# A nanobody against a plasmid stabilization system protein

The surface that this nanobody covers on its target, a plasmid stabilization system protein from Gammaproteobacteria, is mostly helical, with a strand along one edge. Nonpolar side chains lie there among several acidic ones.

Target sequence: MPKVKVSKEAATELEEAAAWYEKEQVGLGSRLIDAFEHAIQLLREPNPPLTPVQGEAARLGGKKLILHRFPFSLITVQFDQTITVVAFAHHSRKPGYWKERINL

Starting nanobody: QLQLVESGGGLVQPGGSLRLSCEASGFPLFLLRTYWYRQAPGKQRELVAFIKGAGNINYADSVKGRFTISRDNAKNTVYLQMNSLRPEDTAIYYCVTNRWFTEDAEDYWGKGTPVTVSS

Predicted starting complex, target first:
């Protein structure tokens, strides 16, 4: 089973999103956290529901997992036995805004 | 800066009850996993209970059915209700948090609140 890491940038994006949802409705930020936790478990499974990202980042191994019930995707790269979540990307953001995180 | 302050400890007779509080400032607890640990003199620190950001809860077998962990997001506070207390529950109780979803997350510890269960 691969190890899963969450970058500081992705963690910050998740935390900001969860705080925003919790201000909109008590408990909704906690639901986002639960959905994120479920997505992390899917990444550990043998066939995670990943699709390639667009553009040059796909050539570098960039993939995404679309979050259930929320308009976010986990942007991932894999190196060796480790999958790293490099972005927690809202679907309305500019596609590929996170691509410099992969090139590091 | 995240800070944790425990309160509610004290001296109680066997069979009694105490409610511990862990109040956080600087960061919302619903984004973190919060633990209660305890350490008696001369013994190893042990996990008592934890609560995840989504509200999932876990207890050590030694306290299951007697202790209840809960969280009040509006007060940014996690509680431990301790019922049917026994002398072996005597310890310093620590509130601990981390970003449970990051493998390199730091643990943040409170200073602890002492609990003594004695006649």
């Amino acid at each position: 089973m691969p190890k899963v890491k969450v970058s500081k940038e992705a963690a910050t994006e998740l935390e900001e999103a969860a705080a925003w949802y919790e201000k909109e409705q008590v408990g909704l930020g906690s639901r986002l956290i639960d959905a994120f936790e479920h997505a992390i478990q899917l990444l550990r499974e043998p066939n995670p529901p990943l699709t390639p990202v667009q553009g040059e980042a796909a050539r570098l191994g960039g993939k995404k997992l679309i979050l259930h019930r929320f308009p976010f995707s986990l942007i991932t790269v894999q190196f060796d036995q480790t999958i790293t979540v490099v972005a927690f990307a809202h679907h309305s953001r500019k596609p590929g805004y996170w691509k410099e995180r992969i090139n590091l | 800066q995240l800070q944790l302050v425990e309160s509610g400890g004290g001296l109680v007779q066997p069979g009694g009850s105490l409610r511990l509080s862990c109040e956080a400032s600087g960061f919302p607890l619903f984004l973190l996993r919060t633990y209660w640990y305890r350490q008696a003199p001369g013994k190893q620190r042990e996990l008592v209970a934890f609560i995840k950001g989504a509200g999932n809860i876990n207890y050590a077998d030694s306290v299951k059915g007697r202790f209840t962990i809960s969280r009040d997001n509006a007060k940014n506070t996690v509680y431990l209700q301790m019922n049917s207390l026994r002398p072996e529950d005597t310890a310093i109780y620590y509130c601990v948090t981390n970003r449970w979803f990051t493998e390199d997350a730091e643990d943040y510890w409170g200073k602890g609140t002492p609990v003594t269960v004695s006649s």

All structures and binding outcomes described here come from computation, not experiment. Residues are numbered sequentially along each chain, without an antibody numbering scheme.

In the starting model, the binder's F27, F30 and L31 in CDR1 rest on the target's helices, while W100 and F101 in CDR3 supply further packing. The binder's K52 in CDR2 forms a salt bridge with target E37, and its R99 forms one with target E15. Each variant is made from the best design so far, the incumbent, and compared with it.

## 1. R33T and F101H

Together, R33T and F101H rank far below the starting design. Binder R33 has no steady target contact, whereas F101 lies against target V6, A11, L14, E15 and F36. A polar histidine may suit that largely nonpolar patch poorly, but the variant has no reliable pose, and either mutation could be responsible.

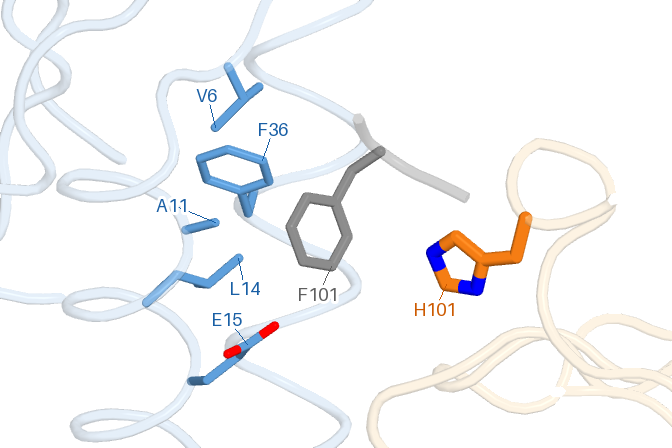
F101H is laid onto the earlier pose, with the old side chain in gray, the new one in orange and target V6, A11, L14, E15 and F36 in blue. The close-ups each come from a single predicted structure, whose polar contacts are dashed; some don't hold up in repeat predictions, and the text doesn't count them.

## 2. F101L and E103W

Pairing F101L with E103W is expected to reduce affinity. Leucine keeps position 101 nonpolar but gives up the flat ring, and tryptophan replaces a glutamate that only grazes target K3, V4 and K5. The new contacts are uncertain, and the two effects cannot be separated.

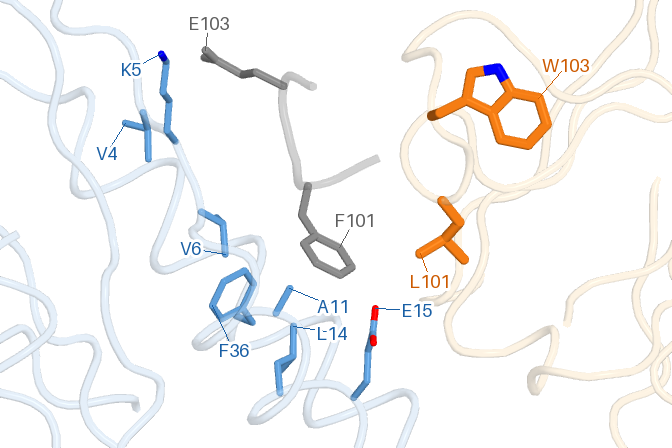
F101L and E103W are overlaid on the earlier pose near target K5, V6, A11, L14 and F36.

## 3. F30D and T102I

The variant carrying F30D and T102I ranks far lower. Binder F30 covers target A18, E22 and G29, while T102 just brushes target V6. Aspartate would remove that cover and bring a negative charge near E22, a plausible cost, although the pose is unresolved and T102I may contribute.

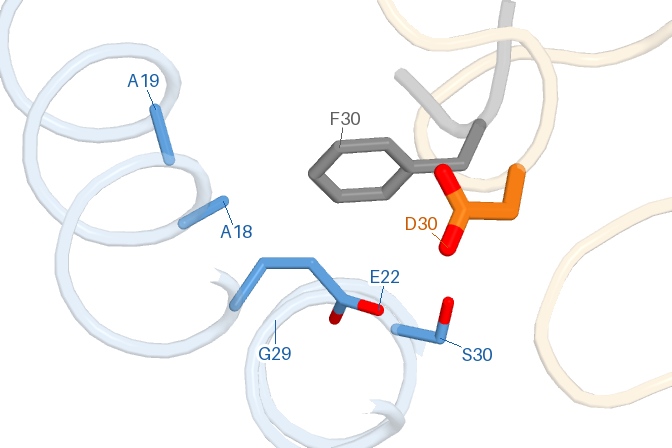
F30D is shown with target A18, A19, E22, G29 and S30.

## 4. L31F and G53V

A large reduction in affinity is expected from L31F with G53V. Binder L31 sits against target E15 and I33, and G53 lightly touches target S30. Both mutations add bulk, so crowding is possible at either site, but no dependable pose confirms it.

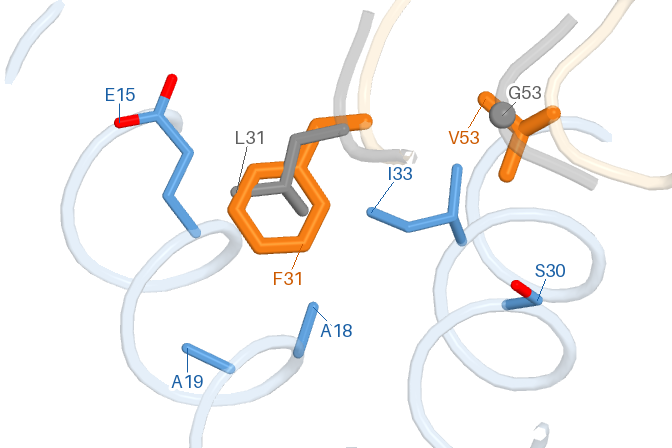
L31F and G53V appear beside target E15, A18, A19, S30 and I33.

## 5. F30L

F30L ranks lower than the incumbent. Its contacts cannot be assigned with confidence, but the result suggests that nonpolar character alone is insufficient here. A broad ring probably covers target A18, E22 and G29 better than a branched chain does, since alanine and glycine leave a shallow surface on a helix.

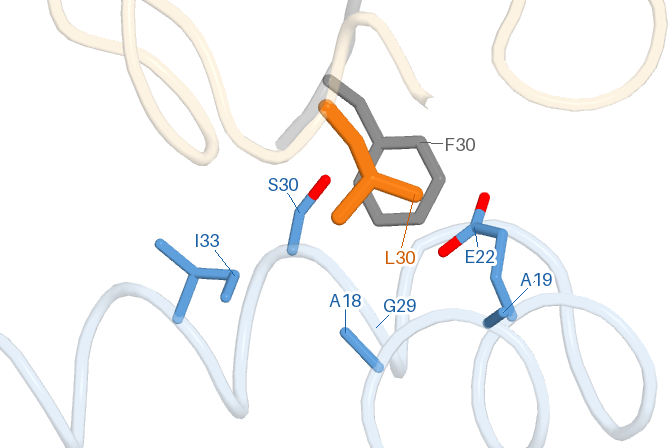
F30L is drawn with target A18, E22, G29, S30 and I33.

## 6. F101S

F101S is expected to reduce affinity sharply. Small, polar serine is unlikely to replace the ring's packing against target V6, A11, L14, E15 and F36, and the model settles on no clear binding position.

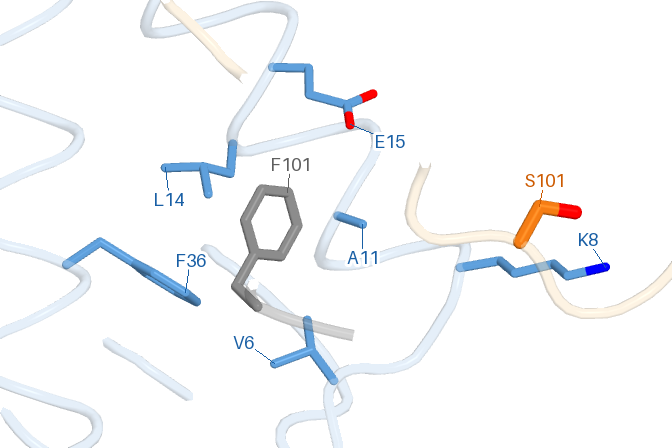
F101S is placed on the earlier pose among target V6, A11, L14, E15 and F36.

## 7. A54T

With A54T, the design ranks lower. The binder's alanine makes only glancing contact with target S30 and D34. Threonine branches close to the backbone and may be hard to accommodate there, though its placement is uncertain.

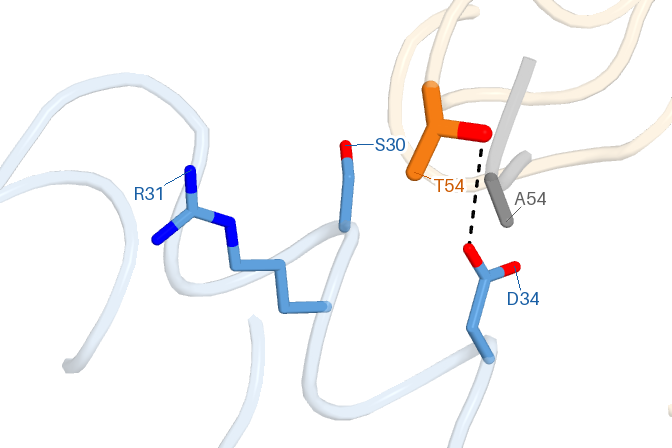
A54T is shown near target S30, R31 and D34.

## 8. G53Q

Reduced affinity is expected for G53Q. Binder G53 scarcely meets target S30 and the variant lacks a trustworthy pose, so contacts do not explain the loss. Glycine may permit a CDR2 shape or a close approach that a side chain hinders.

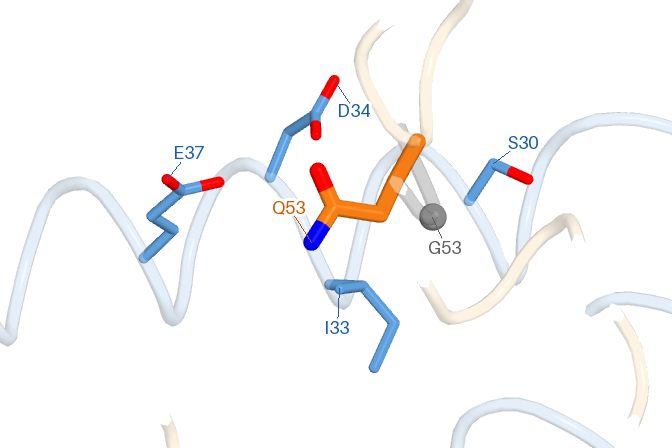
G53Q appears with target S30, I33, D34 and E37.

## 9. R99F

R99F ranks below the incumbent. Phenylalanine cannot reproduce the arginine's salt bridge with target E15. Losing that charge pair is the likely cost, although where the new ring lies is unclear.

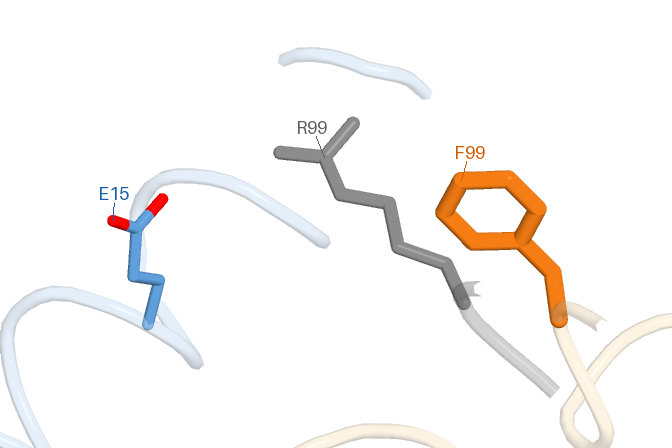
R99F is drawn beside target E15.

## 10. W100K

W100K is expected to reduce affinity greatly. The binder's tryptophan rests on target I33 and E37. Lysine could in principle pair with E37, but no convincing pose emerges, suggesting that broad packing matters more here than an opposite charge.

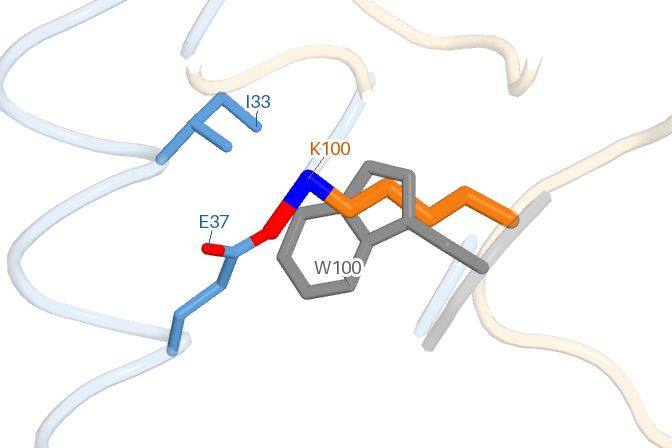
W100K is shown with target I33 and E37.

## 11. F101M

F101M ranks about level with the starting design, which remains the incumbent. In place of the ring's contacts around target A11 and L14, residue 101 makes a backbone hydrogen bond to target R44. Because the modelled pose differs, the tie does not show that methionine can fill the original site.

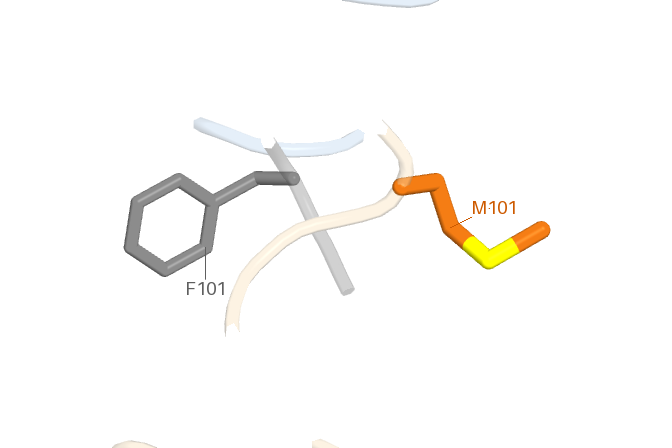
F101M is shown with the old binder laid onto the new pose and no target residue close enough to draw.

## 12. L31I

L31I ranks far higher and becomes the incumbent. Isoleucine keeps leucine's contacts with target E15 and I33 and also reaches A18. The two side chains are isomers, so the gain probably comes from shape, with branching nearer the backbone fitting this helical surface better.

Other contacts shift too. Binder F30 gains packing against target I33, and binder R33 forms a salt bridge with target E37. Meanwhile, the binder's W100 and F101 lose contact with target I33 and F36, respectively.

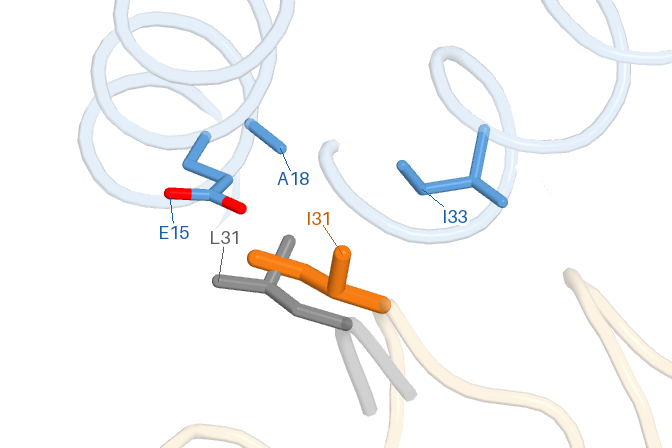
L31I is drawn among target E15, A18 and I33.

## 13. I31F

Against the new incumbent, I31F ranks far lower. Isoleucine's fit against target E15, A18 and I33 gives way to an uncertain pose. Phenylalanine is now tested without the second mutation of variant 4, and the result suggests that the ring is too bulky for this position.

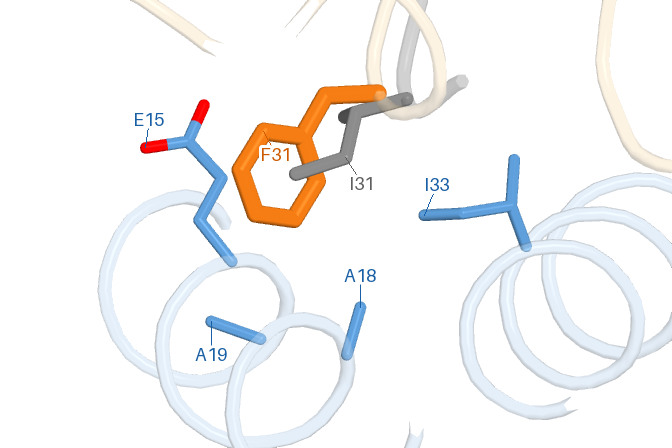
I31F appears with target E15, A18, A19 and I33.

## 14. R33H

R33H is expected to reduce affinity substantially. The shorter, usually neutral histidine hardly reaches target E37, and the salt bridge disappears. Binder K52 also loses its packing against E37, while binder A54 shifts its packing from target S30 and R31 to D34. The arginine may therefore help to seat CDR2 as well as supplying a charge.

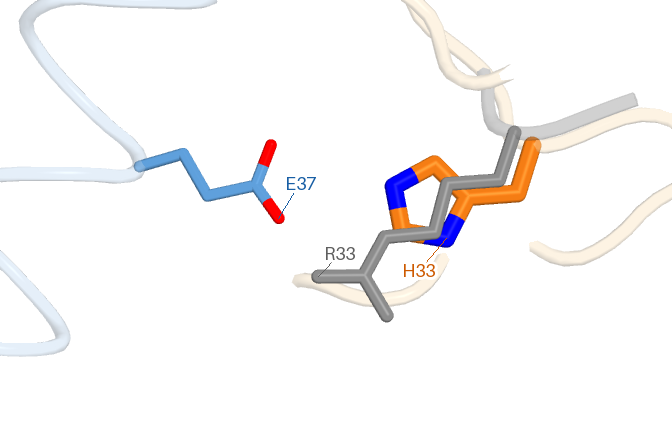
R33H is shown next to target E37.

## 15. A54R

The A54R variant ranks far lower. In the incumbent, binder A54 lies against target S30 and R31 and makes a backbone hydrogen bond to D34. Arginine keeps the packing but loses the bond. In the binder's framework, R71 loses its hydrogen bond to target S30, and N73 its packing against target E22. The long side chain seems to disturb the close fit of this region.

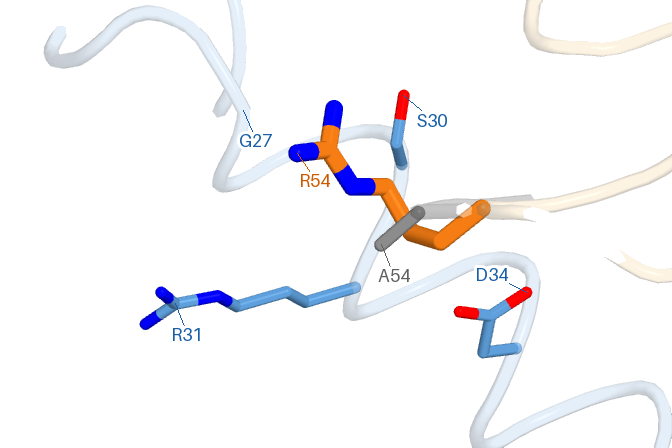
A54R is drawn with target G27, S30, R31 and D34.

## 16. G53N and A54L

Combining G53N and A54L is expected to reduce affinity steeply. Binder N53 gains packing against target I33 and D34, but L54 retains only target S30, losing the R31 contact and the bond to D34. The same framework contacts vanish as in variant 15, along with binder K52's packing on target E37. Neither mutation is isolated, but added bulk here appears to cost more than it brings.

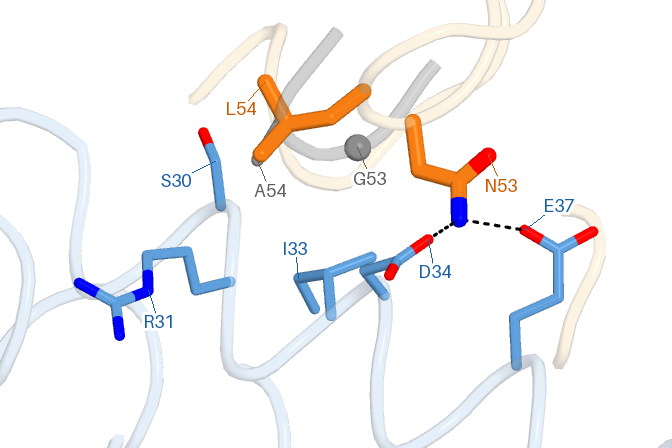
G53N and A54L appear beside target S30, R31, I33, D34 and E37.

## 17. K52Q and T102L

K52Q with T102L ranks higher, and both mutations are carried forward. Glutamine replaces the lysine's packing and salt bridge at target E37 with a hydrogen bond, and binder N56 adds another to E37. Leucine rests on target A11, where threonine had no steady contact. The salt bridge from binder R33 to E37 is lost, as is binder A54's contact with target R31. The new hydrogen bonds, the nonpolar packing or both may outweigh these losses.

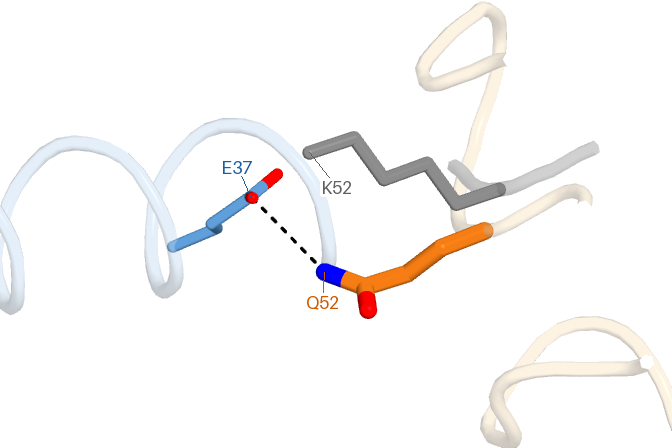
K52Q is shown with target E37.

## 18. F101Y

F101Y is expected to enhance affinity and joins the incumbent. Tyrosine preserves the ring's packing against target A11, L14 and E15 and adds a hydrogen bond to E15. Its hydroxyl probably helps because it supplies a polar partner without sacrificing aromatic surface.

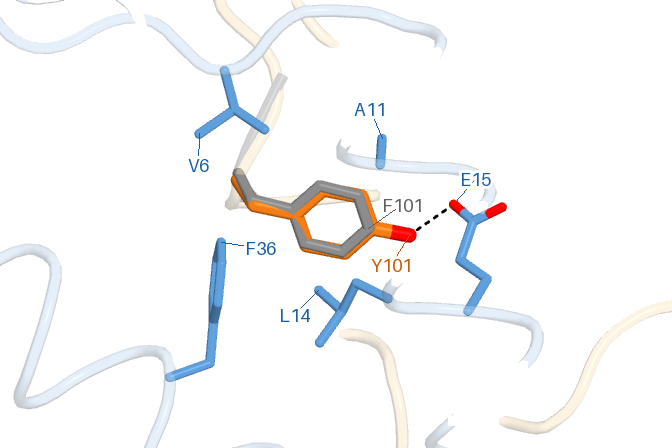
F101Y is drawn among target V6, A11, L14, E15 and F36.

## 19. E103S

E103S leaves the ranking essentially unchanged and is not kept. The binder's glutamate lies against target K3 and K5 and forms a salt bridge with K3, whereas serine only skims K5. The lost contacts do not explain the tie, though a salt bridge at an interface edge may be worth little in competition with water.

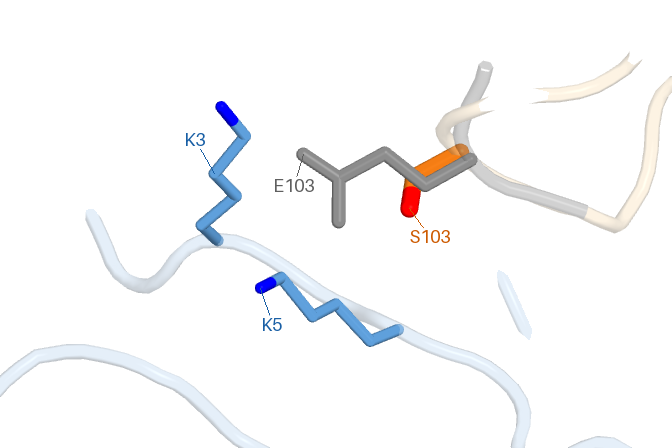
E103S appears beside target K3 and K5.

## The resulting design

The best design is variant 18, which carries L31I, K52Q, F101Y and T102L. It ranks far higher than the start, and its interface is predicted with confidence.

Final nanobody: QLQLVESGGGLVQPGGSLRLSCEASGFPLFILRTYWYRQAPGKQRELVAFIQGAGNINYADSVKGRFTISRDNAKNTVYLQMNSLRPEDTAIYYCVTNRWYLEDAEDYWGKGTPVTVSS

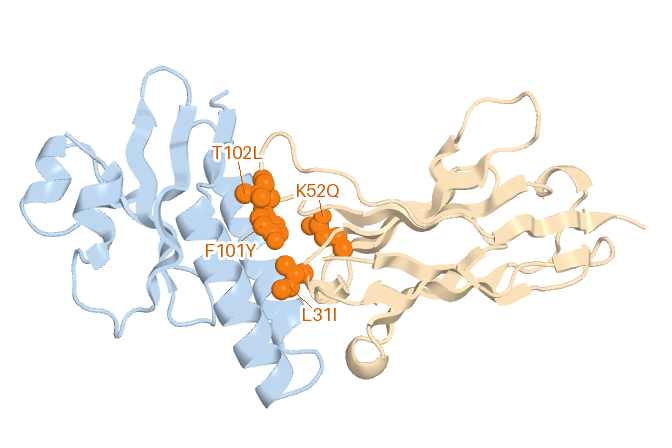
The whole final complex is shown with the target in pale blue, the binder in pale orange and the side chains that differ from the start as orange spheres.

## What this target wants from a binder

The predictions favor a closely fitted nonpolar core. In CDR1, F27 lies on target E15, a phenylalanine at position 30 spans target A18, E22, G29, S30 and I33, and an isoleucine at 31 fits against target E15, A18 and I33. In CDR3, tryptophan at 100 covers target I33, F36 and E37, while tyrosine at 101 covers target A11 and L14. Leucine at 102 adds contact with target A11, although its predicted benefit is seen only together with glutamine at 52.

Around that core, the models favor polar partners for the target's acidic residues. Binder R99 and Y101 engage target E15, binder A54 makes a backbone hydrogen bond to target D34, and framework residues R71 and N73 bond to target S30, with N73 also reaching E22. Arginine is preferred to histidine at binder position 33, even though its salt bridge does not persist, while the charge at 103 appears dispensable.

The predictions argue against enlarging the binder's G53 or A54, putting phenylalanine at 31 or 99, and trading the rings at 30, 100 or 101 for small polar or charged side chains.